The target is an Asp/Glu racemase from Streptosporangiales.

Target sequence: MPRPDNLRRPRRRPQGPVDHMGVLVPWANVMVETELPDWTDRQVVWHYARLAPPNKETALTGDFLTGLIEATPGGLHQLSRLPLQRIYLACTSASFTQQNAVKQATASAPVEVITAFDALLAALDQFGARSIALATPYPEQVTAIEVEAFSAAGITVTGSASLDLDDGYADLAPAQITDLVHGLIDGSVDRADAVVLSCTAWPTRIALQQLRRTLGRPLISSNLAICMHATRKAP

Starting binder sequence: MEVELVEEFENERGEQVFRYRTKLGRSLVRRAAEALREEIEREGRYRVKFIALAFFDDGTATITIKATPR

Modelled complex:
């Protein structure tokens, strides 16, 4: 008698060693833990340490960013006994607004620390992109700082669009993200090598899927850039 | 002369879309967008749901306001 199908082995996972990566996650961020595993399957085991600001601030403010930086050594300590290949700081806005402070706070880490902004730059380099259209949920003044940070890194920003929000990023619907990009495309995207959805805290997976049907050029989110960095096999 | 309405339409989700063009600098565009939001809501036909601010390398900016009927 043939055996029932429910006794079959499950589909085999990819052969090869599993990579172990650390992630420093902003306290209120619920999207990093949602999105990173979905794009890396079982190639990466993600180990999270949560960065809590002293005042339990959730809105994107200077106090919030300073608090995340101050929490970073404690988060690194929580990860310090793990056999990690790299650690990712999963806050794009801290990465570009507080570059020197982040560098100082991570200088003694036992492995390389890659910021979300550095991961975006690495993804752009992988595509050979030198110009971008930039979309963010951030307050406009924060987005302006990111434009300057991309320019300082040698990336031309042909246009930028922001939702001018300081909180509530995880509650954004896919249509709000895709509409933001479409408004930007109408004005600048024909001249950009790639489109960047910057922020680790907004739900970009569905918006990426929808936009890729029609966009015709690289489309990169902060969380996707982290995943691309973690899974690449550099020579 | 500061902001010019350049498009107004209803999208497929039933939202009224207002799009403005301006050459105002970044520091003034946010204030202009809030003034436009208040004017739209004062007319009483719509509730503003979202505002998007875009800036382009030719020195222009757009303000996009989406509103739903009351």
């Amino acid at each position: 008698m043939p055996r029932p199908d429910n006794l079959r082995r499950p589909r085999r996972r990819p052969q090869g060693p599993v990579d172990h990566m650390g992630v420093l996650v902003p306290w209120a961020n619920v999207m990093v833990e949602t999105e990173l595993p979905d794009w890396t399957d079982r190639q990466v085991v993600w180990h999270y340490a949560r960065l809590a600001p002293p005042n339990k601030e959730t809105a994107l403010t200077g106090d919030f960013l300073t608090g995340l930086i101050e929490a970073t050594p404690g988060g690194l300590h929580q990860l310090s006994r793990l056999p990690l290949q790299r650690i990712y700081l999963a806050c794009t806005s801290a990465s570009f607004t507080q570059q020197n402070a982040v560098k100082q706070a991570t200088a003694s880490a036992p492995v390389e620390v890659i910021t979300a902004f550095d991961a975006l730059l690495a993804a752009l380099d992988q595509f050979g992109a030198r110009s971008i259209a930039l979309a963010t949920p951030y307050p406009e003044q924060v987005t302006a700082i990111e434009v300057e940070a991309f320019s300082a890194a040698g990336i031309t920003v042909t246009g930028s669009a922001s939702l001018d929000l300081d909180d509530g990023y995880a509650d954004l619907a896919p249509a709000q993200i895709t509409d933001l990009v479409h408004g930007l495309i109408d004005g600048s995207v024909d001249r950009a090598d790639a489109v960047v959805l910057s922020c680790t805290a907004w739900p970009t997976r569905i918006a990426l899927q929808q936009l890729r049907r029609t966009l015709g050029r690289p489309l990169i989110s902060s969380n996707l850039a982290i995943c691309m960095h973690a899974t690449r096999k550099a020579p | 002369m500061e902001v010019e309405l350049v498009e107004e339409f209803e999208n497929e989700r039933g939202e009224q879309v207002f799009r403005y063009r301006t050459k105002l600098g970044r520091s003034l565009v946010r204030r202009a967008a809030e003034a436009l939001r208040e004017e739209i809501e004062r007319e009483g036909r719509y509730r503003v749901k979202f505002i998007a601010l875009a800036f382009f390398d030719d020195g222009t900016a757009t303000i996009t306001i989406k509103a739903t009927p009351r």

All structures and binding effects described here come from computational prediction, and none was measured in a laboratory.

The starting binder is the first template, the design each candidate is built from and compared with. What does R13H + R26Q do to it? Binder R13, in a loop, forms a salt bridge with target D179. Helix residue R26 forms one with target E140, rests against A144 and hydrogen-bonds to S160.

Result: The candidate is predicted to bind much more weakly. H13 makes no lasting contact, and Q26 retains only packing and a hydrogen bond with target E140. Removing positive charge opposite an acidic surface is the likely cost, though the share of each mutation is unknown.

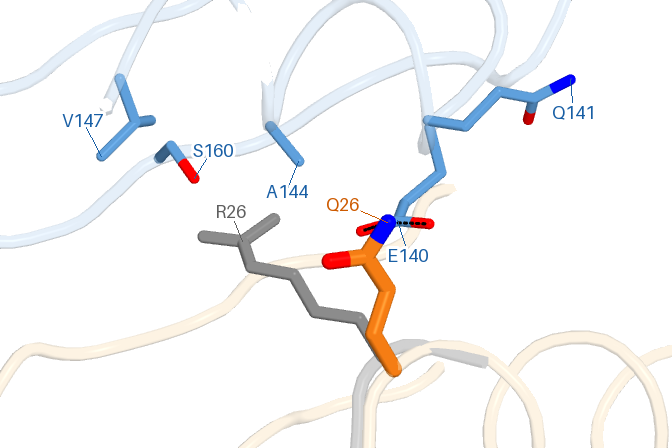
R26Q is shown with target E140, Q141, A144, V147 and S160, with the old side chain gray, the new one orange and the target's residues blue. Throughout, dashed lines are the polar contacts of just the one model drawn; a bond that most other predictions lack is treated as absent in the text.

How does A52M + L53R compare? Both positions lie in the binder's third strand. A52 only grazes target S162, L163 and L180, while L53 lies against E140 and D164 and shares a backbone hydrogen bond with S162.

Result: Predicted binding is about the same, so the template stays. M52 reaches target L180, G183 and L184. R53 forms salt bridges with E140 and D164 but lacks the backbone bond. Binder R30 gains a salt bridge to E140, while R26 loses its links to E140, A144 and S160. The gains and losses may cancel.

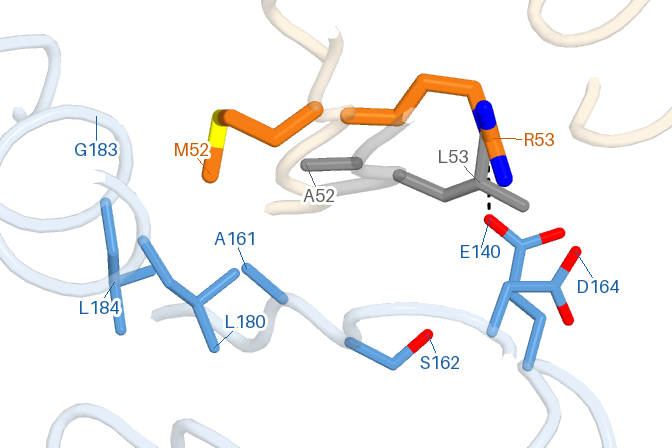
L53R and A52M are shown with target E140, A161, S162, D164, L180, G183 and L184.

What happens with A52R alone, which replaces the alanine that skims target S162, L163 and L180?

Result: This binder is expected to bind far more weakly. R52 touches target L180 and hydrogen-bonds to the backbone of D179, but forms no salt bridge, and binder F50 loses contact with Q176. A charge without a partner probably sits poorly among these leucines.

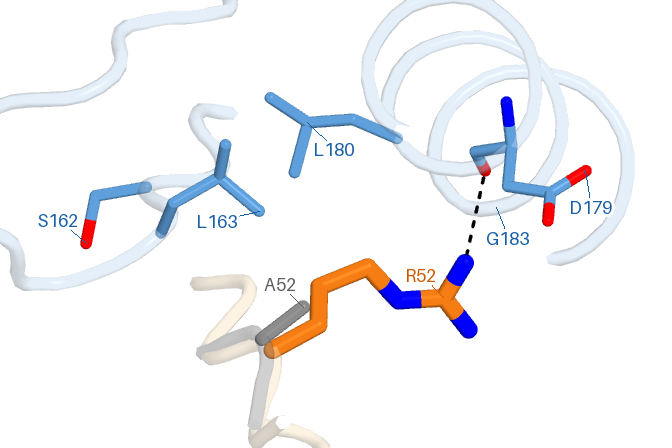
A52R is shown with target S162, L163, D179, L180 and G183.

What about L53K + F55R? Binder L53 contacts target E140 and D164, and F55 also leans on E140. Their backbones hydrogen-bond to target S162 and S160, respectively.

Result: The pair is predicted to bind more weakly. K53 forms a salt bridge with target D164 but loses the S162 bond, and R55 keeps only its bond to S160. Neither packs against E140, and binder R26 loses its salt bridge there. Added charge seems a poor substitute for this lost packing and strand pairing.

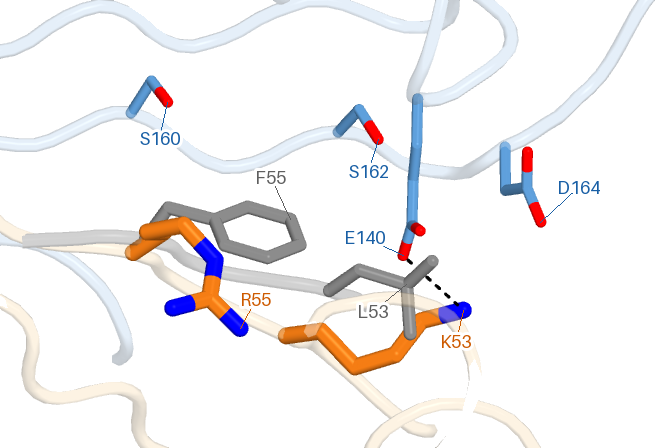
L53K and F55R are shown with target E140, S160, S162 and D164.

How does the template respond to R13F + R30L? Binder R13 pairs with target D179, and helix residue R30 both packs against and forms a salt bridge with D164.

Result: Weaker binding is predicted. F13 settles against target A175 and L30 against E140, but both salt bridges disappear, as does binder R26's hydrogen bond to S160. The new nonpolar contacts apparently fail to repay the combined loss.

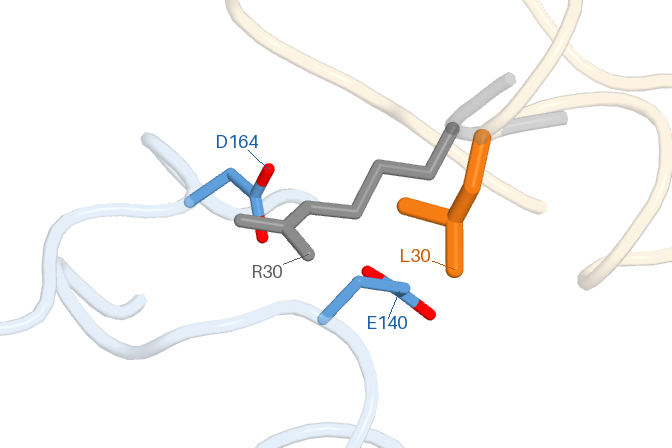
R30L is shown with target E140 and D164.

What does L53I do? The binder's leucine spans target E140 and D164 while its backbone bonds to S162.

Result: The candidate is predicted to bind more weakly. I53 keeps the backbone bond and the contact with target E140 but no longer touches D164. Isoleucine branches closer to the backbone, so its shape probably covers this spot less well, although it is similarly hydrophobic.

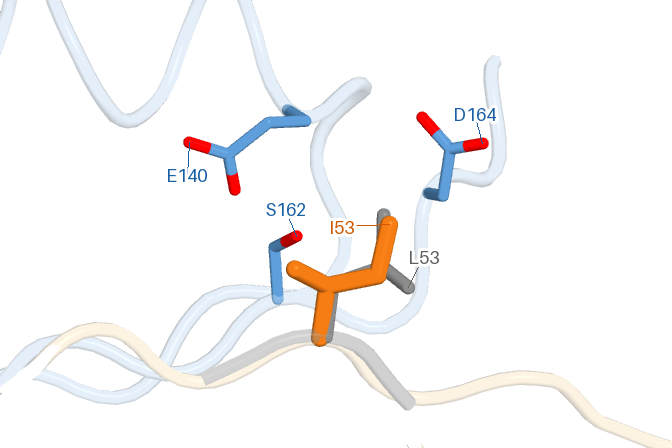
L53I is shown with target E140, S162 and D164.

How does F55Y + K66H fare? Binder F55 rests on target E140 and bonds to the S160 backbone. K66, in the fourth strand, lies against target D179 and forms a salt bridge with it.

Result: The prediction is essentially unchanged, and the template is kept. Y55 reproduces the phenylalanine's contacts. H66 still touches target D179 without the salt bridge, and binder R26 loses its hydrogen bond to S160. This suggests that either aromatic ring serves at 55 and that the charge at 66 is dispensable.

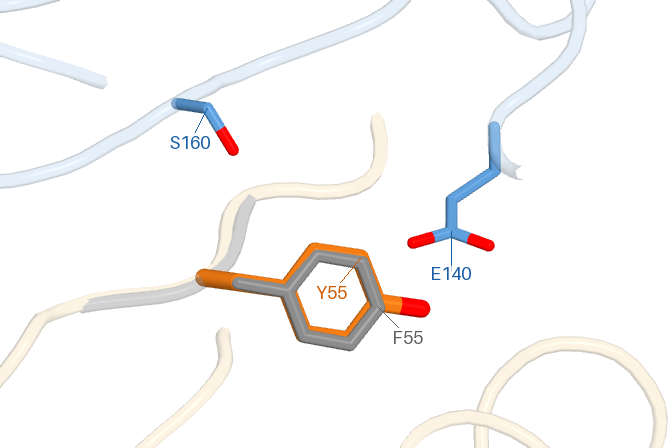
F55Y is shown with target E140 and S160.

What follows from R30K + A52M? Binder R30 has packing and a salt bridge with target D164, while A52 makes only glancing contact with S162, L163 and L180.

Result: This candidate is predicted to bind more tightly and becomes the template. K30 preserves both interactions with target D164 and adds a hydrogen bond to Q141. M52 nestles against A161 and L180, plausibly filling nonpolar space that alanine left open. Neither mutation has been tried alone, so the credit belongs to the pair.

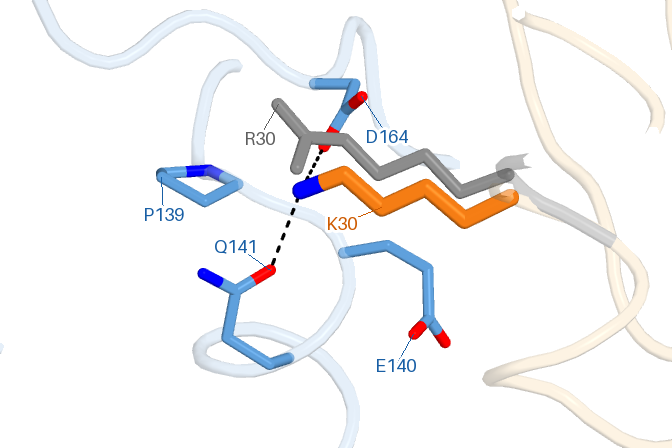
R30K is shown with target P139, E140, Q141 and D164.

What does R26E + L53P do to this template? Binder R26 contacts target E140, A144 and S160, with a salt bridge to E140. L53 touches E140 and D164 and pairs with the S162 backbone.

Result: The design is predicted to bind much more weakly. E26 puts a negative charge beside target E140. P53 hardly reaches the target, and the S162 bond is gone, consistent with proline having no backbone NH to donate. Binder K30 also loses its Q141 bond and its packing against D164. Charge repulsion and disrupted strand pairing could both contribute.

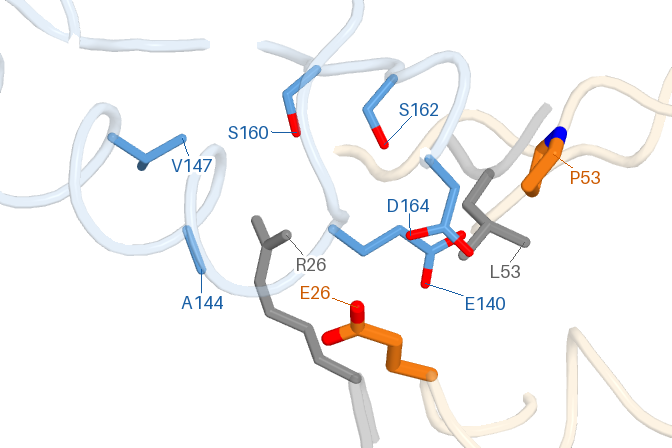
L53P and R26E are shown with target E140, A144, V147, S160, S162 and D164.

What is the effect of F50R? In the template, this third-strand phenylalanine sits against target L172 and Q176.

Result: The candidate is expected to bind about as tightly as the template and is not carried forward. R50 gives up those contacts and lies against target L163 instead. The position appears tolerant, perhaps because arginine's long stem can also provide packing.

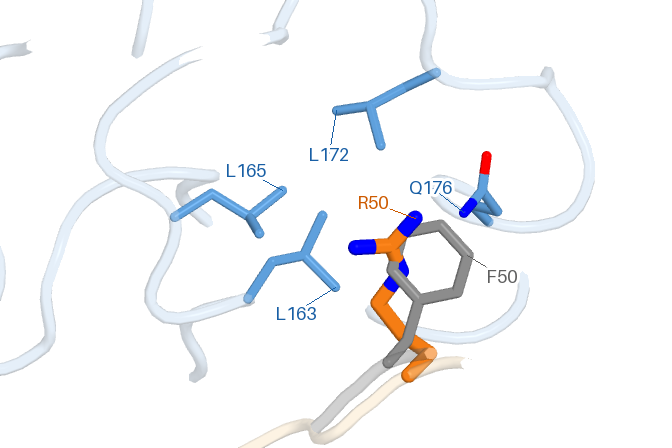
F50R is shown with target L163, L165, L172 and Q176.

How does A54F compare? Binder A54, also in the third strand, touches only target A161.

Result: Tighter binding is predicted, and A54F joins the template. F54 keeps target A161 and extends to L180, G183 and L184. Nearby, binder D58 gains contact with V189, while D57 loses a salt bridge with R191. The ring probably fills a hydrophobic hollow between the target's strand and helix, where G183, lacking a side chain, leaves room.

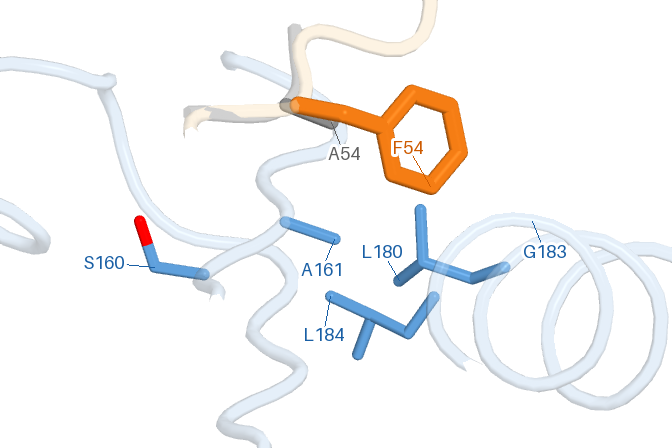
A54F is shown with target S160, A161, L180, G183 and L184.

What does D57N change? Binder D57, in the loop after the third strand, rests against target T158 and shares a backbone hydrogen bond with it.

Result: Predicted binding hardly moves, and the template stands. N57 keeps both interactions with target T158. They evidently need no negative charge, as expected for a backbone bond and packing by a side chain of similar size.

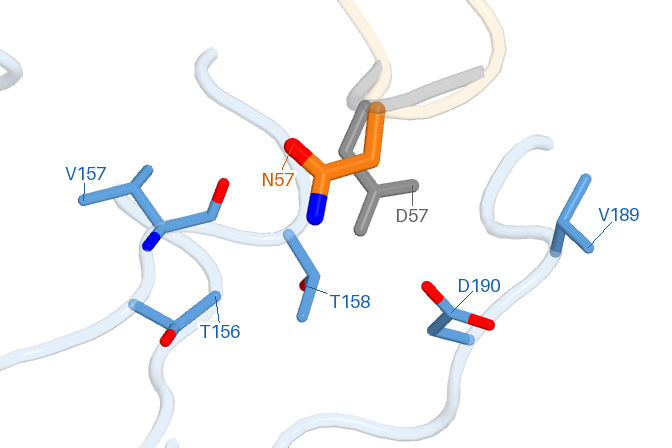
D57N is shown with target T156, V157, T158, V189 and D190.

What about E34R + D57N? Binder E34, in the helix, has no consistent contact with the target, while D57 contacts T158 through packing and its backbone.

Result: The candidate is predicted to bind about as well as the template, which is retained. R34 finds no partner either, and N57 again holds target T158. Since D57N alone was neutral, reversing the charge at 34 seems to add little, probably because it lies outside the interface.

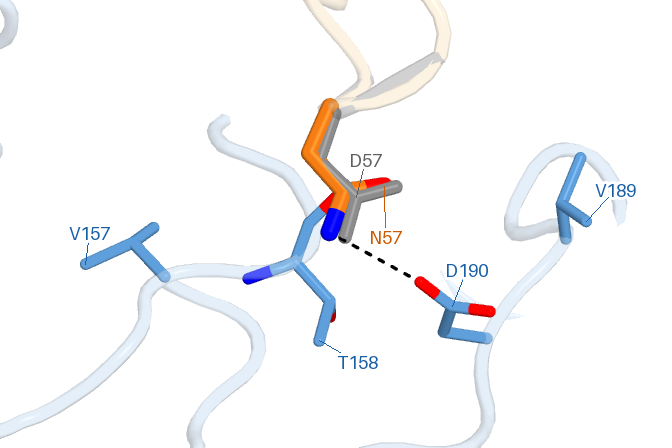
D57N is shown with target V157, T158, V189 and D190.

How does S27P + F50L fare? Helix residue S27 of the binder makes no regular contact with the target, and F50 now touches target Q176.

Result: No real change in binding is predicted, so neither mutation is kept. P27 also stays clear of the target, while L50 touches L163 and Q176. Position 50 again looks permissive. Proline often disturbs a helix, and the contacts do not explain why it is tolerated here.

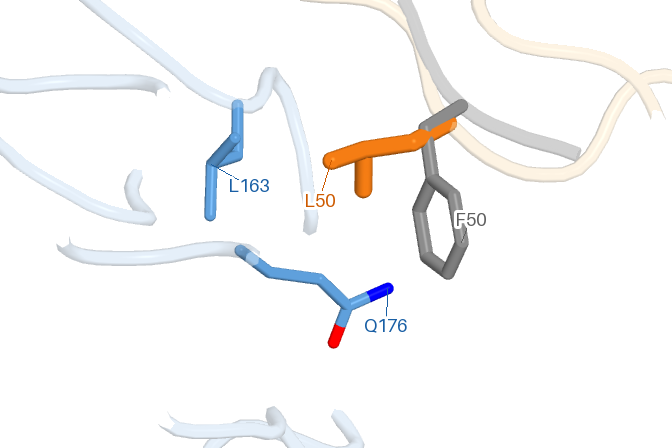
F50L is shown with target L163 and Q176.

What happens with F54W? The binder's phenylalanine sits among target A161, L180, G183 and L184.

Result: The candidate is predicted to bind far more weakly and is set aside. W54 touches the same residues and even adds a hydrogen bond to the L180 backbone, while binder R13 loses packing against target A175 and R26 against E140. The contacts alone do not explain so large a drop. The bigger ring may overfill the hollow and shift the binder.

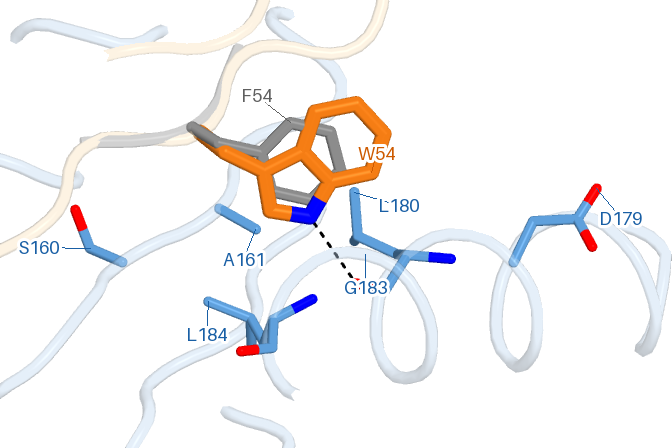
F54W is shown with target S160, A161, D179, L180, G183 and L184.

The best design overall carries R30K + A52M + A54F. It is predicted to bind more tightly than the starting binder, and its interface is modelled with confidence.

Final binder sequence: MEVELVEEFENERGEQVFRYRTKLGRSLVKRAAEALREEIEREGRYRVKFIMLFFFDDGTATITIKATPR

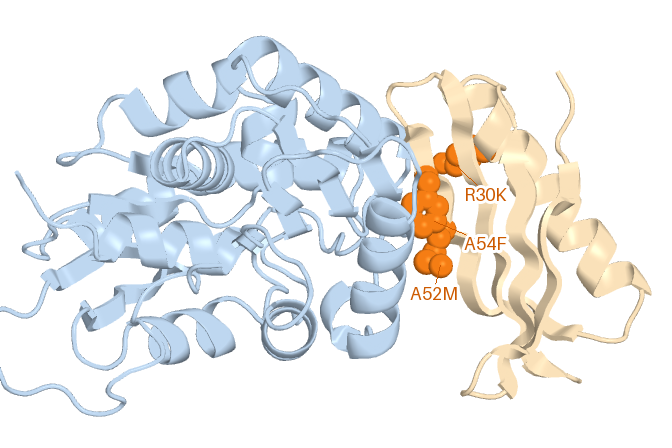
The final complex is shown with the target pale blue, the binder pale orange and the side chains that differ from the start as orange spheres.

The predictions favor a binder whose third strand pairs with the target's, through backbone bonds from positions 53, 55 and 57 to target S162, S160 and T158. On one face of that strand, methionine at 52 and phenylalanine at 54 cover the nonpolar patch around target L180, with F56 alongside at L184 and V189. On the other face, leucine at 53 and an aromatic ring at 55 lie against target E140. Around this core, the favored designs keep positive side chains opposite the target's acids: R13 at D179, R26 at E140 and K30 at D164. Binder positions 27, 34, 50 and 66, and the charge at 57, appear more flexible.

The predictions argue against arginine at 52, isoleucine at 53 and tryptophan at 54. From paired mutations, they also caution against proline at 53, lysine at 53 together with arginine at 55, and removing or reversing the positive charges at 13, 26 and 30.